Engineer: The target is the bacterial small ribosomal subunit protein bS16: MLMIRLRRGGAKQNPVYRVVVSDSRKDTQADYLDQVGFYNPNVEPPEIRLDLEKVEKWQSQGAGVSETVQSLIRKAQQQP

The starting binder is a nanobody: QLQLQESGPGLVKPSETLSLTCTVSGGYSVNTIYYWGWIRQPPGKGLEWIGHIGFDGSTSYEPSLENRVTISVDTSKNQFSLKLSSVTAADTAVYYCARSFRRRSFDHRGQGTLVTVSS

Where do they meet?

Analyst: Mainly along the target's helices. With each chain numbered sequentially, without an antibody scheme, binder Ile33 in CDR1 rests on target Val55 and Ile73, and Phe101 in CDR3 lies against target Leu52, Ala76 and Gln77. In CDR2, Phe55 contacts target Gln70 and Ile73, while Asp56 forms a salt bridge with target Arg74. All structures and substitution effects here come from computational predictions, with nothing measured.

Engineer: The first design is T32S in CDR1, where the threonine only grazes target Glu56 and Gln59. What happens?

Analyst: Predicted binding is about the same, so the parent sequence, our best so far, stays. Serine makes the same faint contacts, suggesting that threonine's methyl group contributes little here.

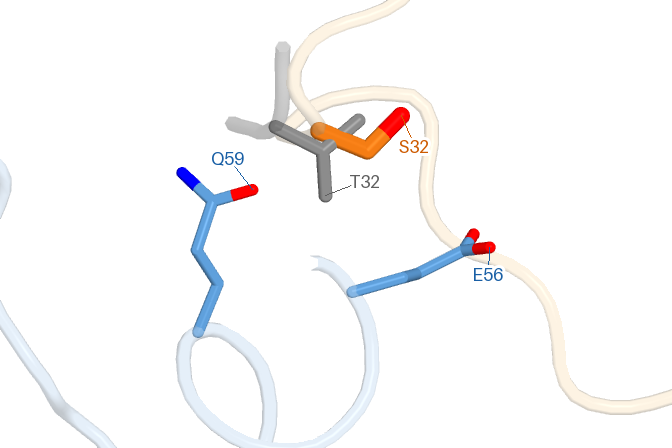
T32S is shown with the old side chain in gray, the new one in orange, and target Glu56 and Gln59 in blue. These views use one predicted model apiece and draw its polar contacts as dashes; some don't hold up in repeat predictions, and the text doesn't count them.

Engineer: What about Y35L? That CDR1 tyrosine leans on target Gln77.

Analyst: The modelled interface improves, and Y35L enters the parent sequence. Leucine also contacts Gln77, so the contacts alone don't explain the gain. A smaller nonpolar side chain may fit more comfortably.

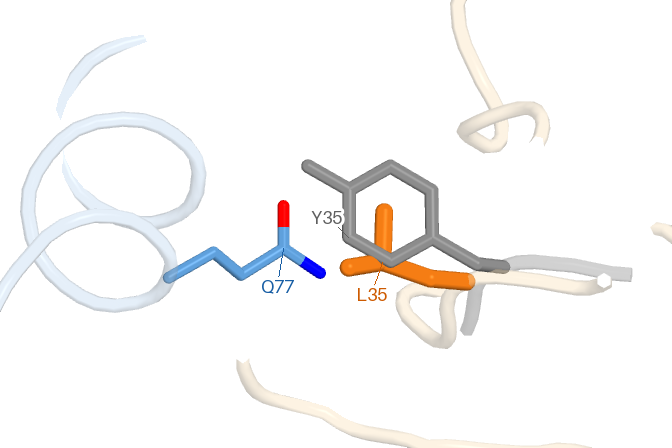
Y35L is shown beside target Gln77.

Engineer: S29R changes a CDR1 serine that has no consistent contact with the target.

Analyst: It makes no appreciable difference in silico and isn't kept. Arginine finds no stable partner either, which probably explains this, although binder Phe101 picks up a contact with target Leu50.

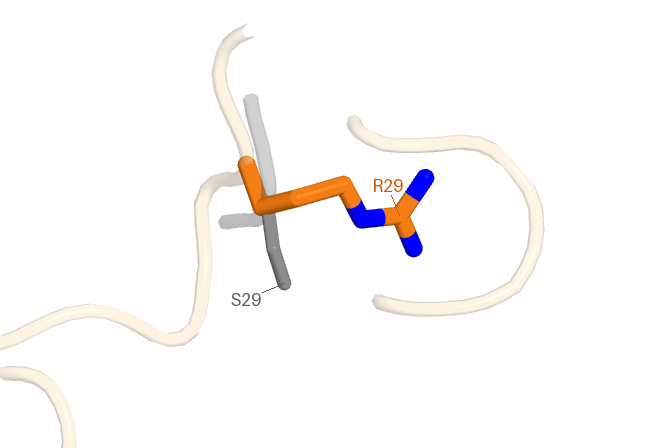
S29R is shown with no target residue near enough to draw.

Engineer: In the parent sequence, Phe101 of CDR3 sits against target Leu52, Ile73, Ala76 and Gln77. How does F101Y fare?

Analyst: It is predicted to bind worse, so phenylalanine stays. Tyrosine keeps Leu52 and Gln77, with a backbone hydrogen bond to the latter, but loses Ile73 and Ala76. The added hydroxyl may shift the ring on this largely nonpolar patch.

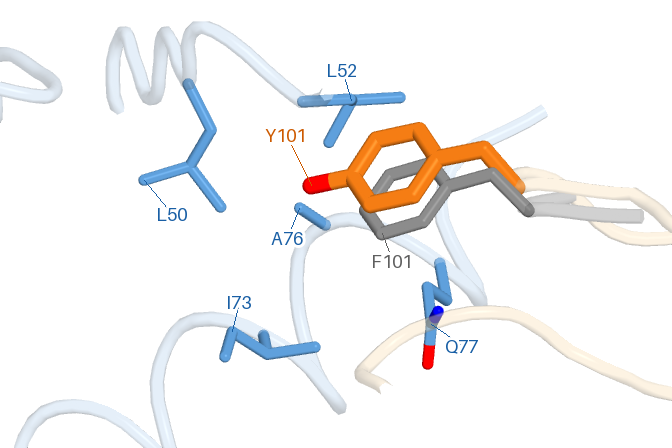
F101Y is shown among target Leu50, Leu52, Ile73, Ala76 and Gln77.

Engineer: And F101I, replacing the ring on that patch with a branched hydrocarbon?

Analyst: The modelled interface deteriorates sharply, and the design is dropped. No reliable bound arrangement emerges. Hydrophobicity alone seems insufficient, perhaps because isoleucine lacks the ring's reach and flat face.

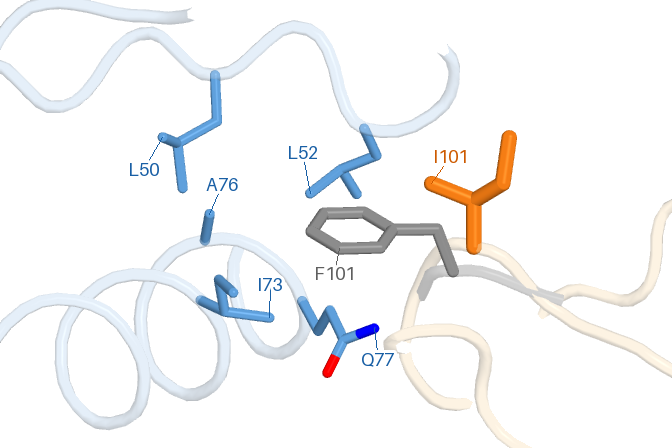
F101I is shown with target Leu52, Ile73, Ala76 and Gln77.

Engineer: Tyr34 in CDR1 contacts target Leu52 in the parent sequence. What does Y34H do?

Analyst: It underperforms in silico, so tyrosine remains. Histidine loses Leu52 and only brushes target Glu56 and Gln77. Its smaller, more polar ring is probably a poorer cover for leucine.

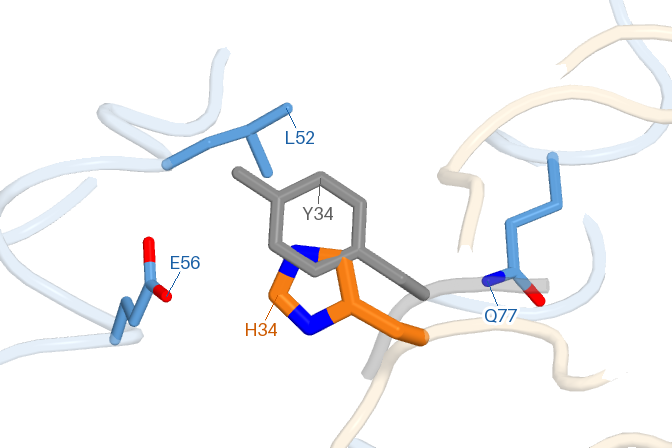
Y34H is shown near target Leu52, Glu56 and Gln77.

Engineer: R102H alters a CDR3 arginine that hydrogen-bonds to the target backbone at Ala76 and Gln79.

Analyst: The two are about level by the score, and arginine stays. Histidine bonds to the same residues, which suggests that hydrogen bonding matters more here than length or a full positive charge.

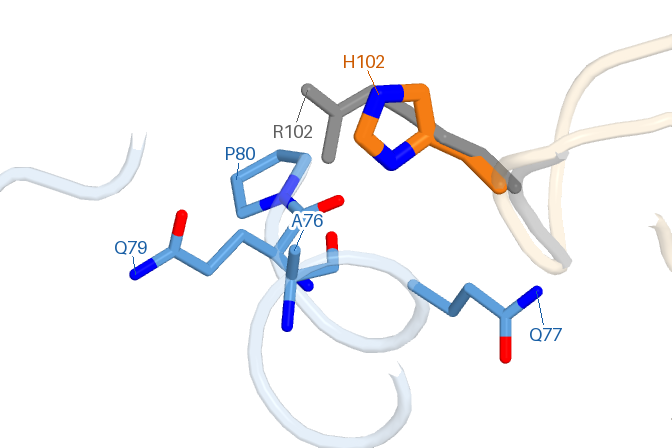
R102H is shown alongside target Ala76, Gln77, Gln79 and Pro80.

Engineer: What if Y34Q puts an amide in place of the ring that rests on target Leu52?

Analyst: That is predicted to weaken binding greatly, and it is set aside. The binder can't be placed with confidence. A flexible, polar glutamine probably cannot replace the broad surface that tyrosine offers.

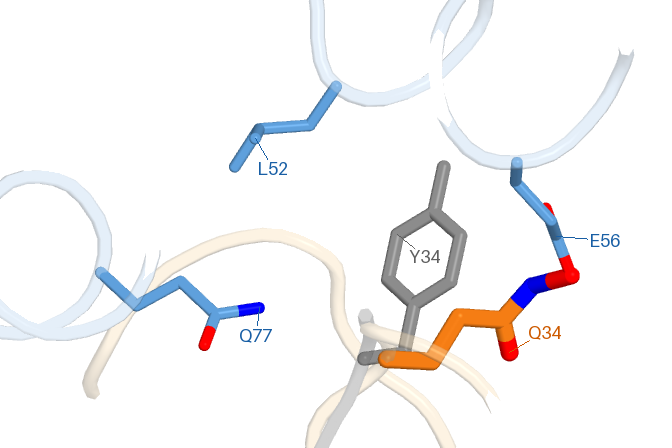
Y34Q is shown with target Leu52, Glu56 and Gln77.

Engineer: L35D changes the leucine adopted earlier, which lies against target Gln77.

Analyst: This design is far inferior by the score, so leucine stays. There is no dependable pose to inspect, but aspartate may be costly because it puts a charge where a neutral side chain was packed.

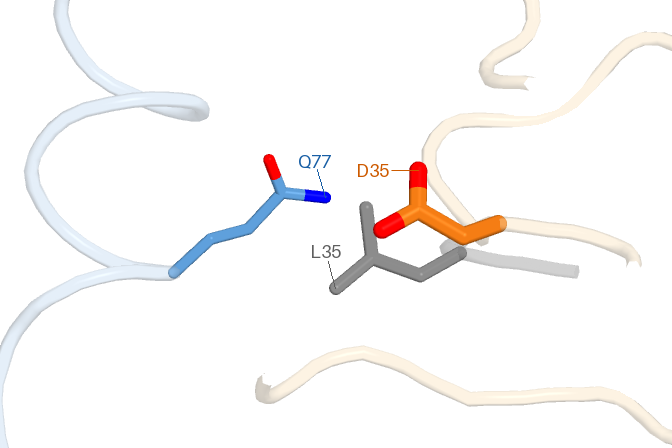
L35D is shown next to target Gln77.

Engineer: How about F101N, at the ring touching target Leu52, Ile73, Ala76 and Gln77?

Analyst: It is predicted to bind much worse and is discarded. The complex becomes uncertain. Asparagine is short and polar, and would probably give up water contacts for little return on this patch.

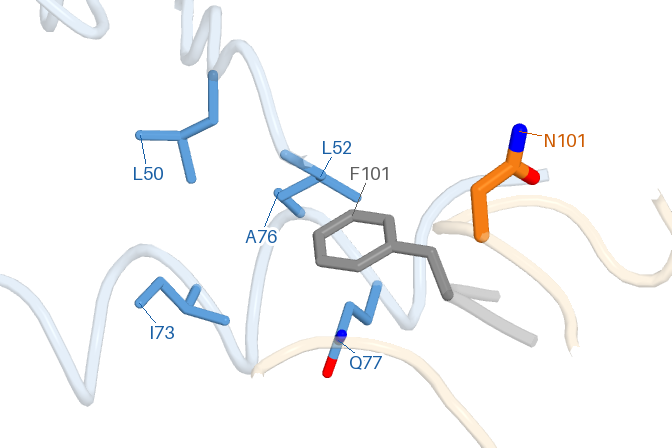
F101N is shown amid target Leu52, Ile73, Ala76 and Gln77.

Engineer: Y28H replaces a CDR1 tyrosine that lies against target Glu56. What is the result?

Analyst: The substitution is predicted to strengthen binding and joins Y35L in the parent sequence. Histidine makes a hydrogen bond to Glu56 where tyrosine simply rested against it. A well-placed donor plausibly suits that acidic residue better.

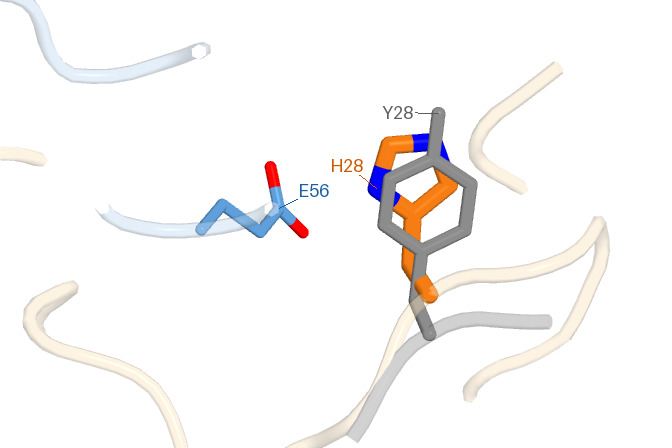
Y28H is shown beside target Glu56.

Engineer: On that background, F101L swaps out the ring that still contacts target Leu52, Ile73, Ala76 and Gln77.

Analyst: The modelled interface deteriorates, and the parent sequence stands. Leucine touches target Leu52 and Glu53 and makes a backbone hydrogen bond to Gln77, but misses Ile73 and Ala76. Elsewhere, target Glu56 trades binder His28 and Thr32 for Ile33 and Tyr34, while target Leu52 trades binder Tyr34 for Arg102. The smaller side chain seems to change how both loops sit.

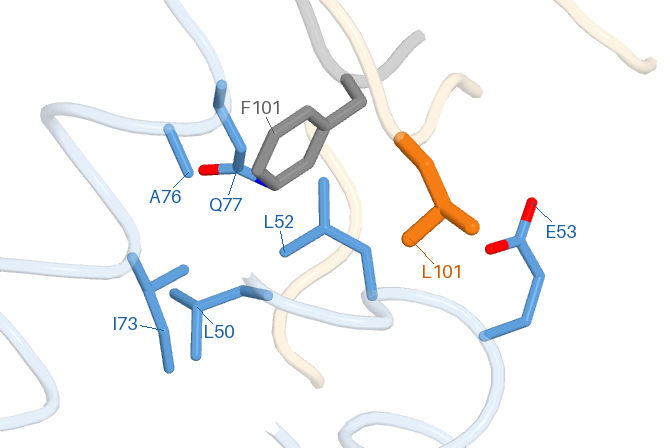
F101L is shown with target Leu52, Glu53, Ile73, Ala76 and Gln77.

Engineer: What does F101Q do in place of the same phenylalanine, by target Leu52 and Ile73?

Analyst: It underperforms badly in silico and isn't adopted. No trustworthy pose results. Glutamine is longer than asparagine, but its amide is presumably also mismatched with these hydrocarbon side chains.

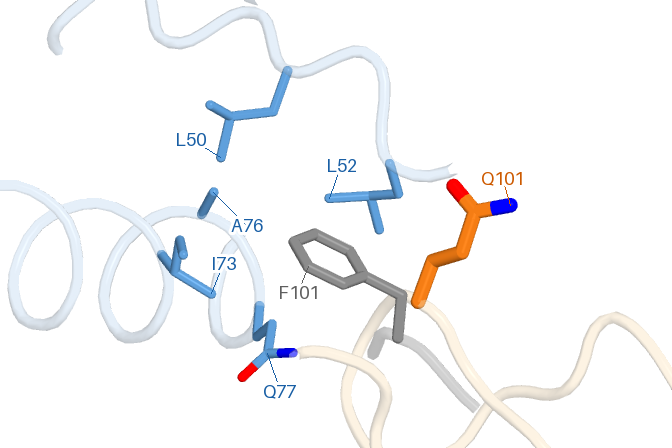
F101Q is shown near target Leu52, Ile73, Ala76 and Gln77.

Engineer: Y34K exchanges the tyrosine on target Leu52 for lysine.

Analyst: The design is predicted to bind far worse, so tyrosine is retained. Its placement is too uncertain to read contacts from. A thin, charged chain is likely a poor substitute for a ring against leucine.

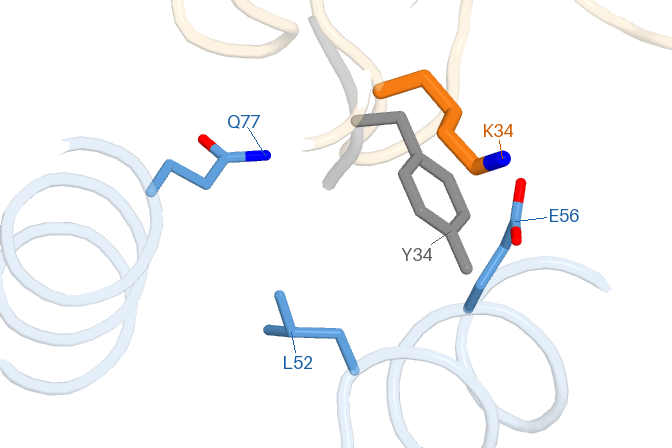
Y34K is shown alongside target Leu52, Glu56 and Gln77.

Engineer: And F101A, putting a methyl group where phenylalanine meets target Leu52, Ile73, Ala76 and Gln77?

Analyst: By the score it is greatly inferior, and it isn't carried forward. Alanine only skims Leu52 and Gln77, and binder Arg102 loses its hydrogen bond to the target's Ala76 backbone. The ring may both fill the patch and position its neighbor.

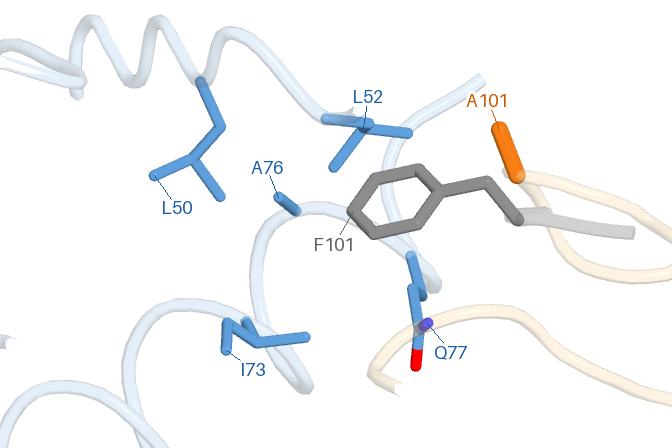
F101A is shown among target Leu52, Ile73, Ala76 and Gln77.

Engineer: What about S29R with His28 present? Binder Ser29 now lightly touches target Glu56.

Analyst: It outperforms the parent sequence in silico and is kept. Arginine only grazes target Glu56 and Ser60, but binder Thr32, Tyr34 and Phe55 gain contacts with target Gln59, Glu56 and Ile73, respectively. The benefit may therefore be indirect. Since S29R was neutral before Y28H, its effect appears to depend on that neighbor.

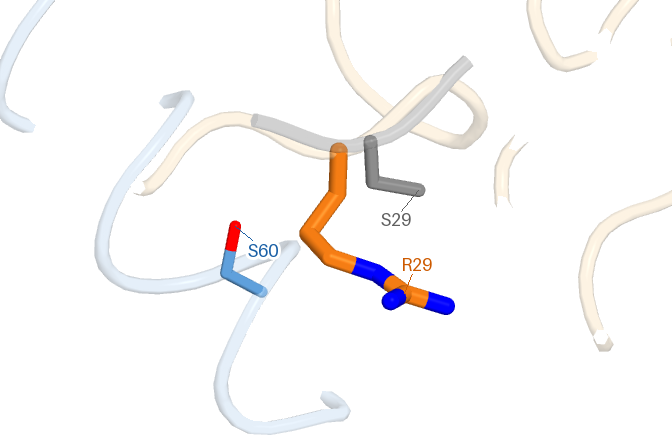
S29R is shown near target Ser60.

Engineer: Which design is best overall?

Analyst: The one carrying Y28H+S29R+Y35L, which is predicted to bind far better than the start and has a confidently modelled interface: QLQLQESGPGLVKPSETLSLTCTVSGGHRVNTIYLWGWIRQPPGKGLEWIGHIGFDGSTSYEPSLENRVTISVDTSKNQFSLKLSSVTAADTAVYYCARSFRRRSFDHRGQGTLVTVSS

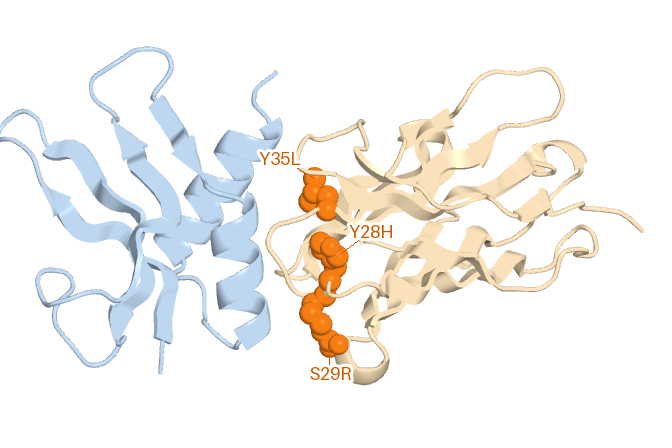
The whole final complex is shown with the target in pale blue, the binder in pale orange, and the side chains changed by Y28H+S29R+Y35L as orange spheres.

Engineer: So what does this target want from a binder?

Analyst: The predictions favor aromatic rings on the nonpolar surface around target Leu52: phenylalanine at binder position 101 and tyrosine at 34. Every replacement tried at either position is predicted to weaken binding. Binder Ile33 and Phe55 extend the packing, and Asp56 pairs with target Arg74, though no substitution tests those three.

Around that core, the predictions favor leucine at 35 against target Gln77, histidine at 28 to hydrogen-bond with target Glu56, and arginine at 29 once that histidine is present. Binder position 102 can reach the target backbone with arginine or histidine, and position 32 accepts threonine or serine in the starting sequence. The choices to avoid are small, polar or aliphatic side chains at 101, even an added ring hydroxyl there, smaller polar or charged residues at 34, and aspartate at 35.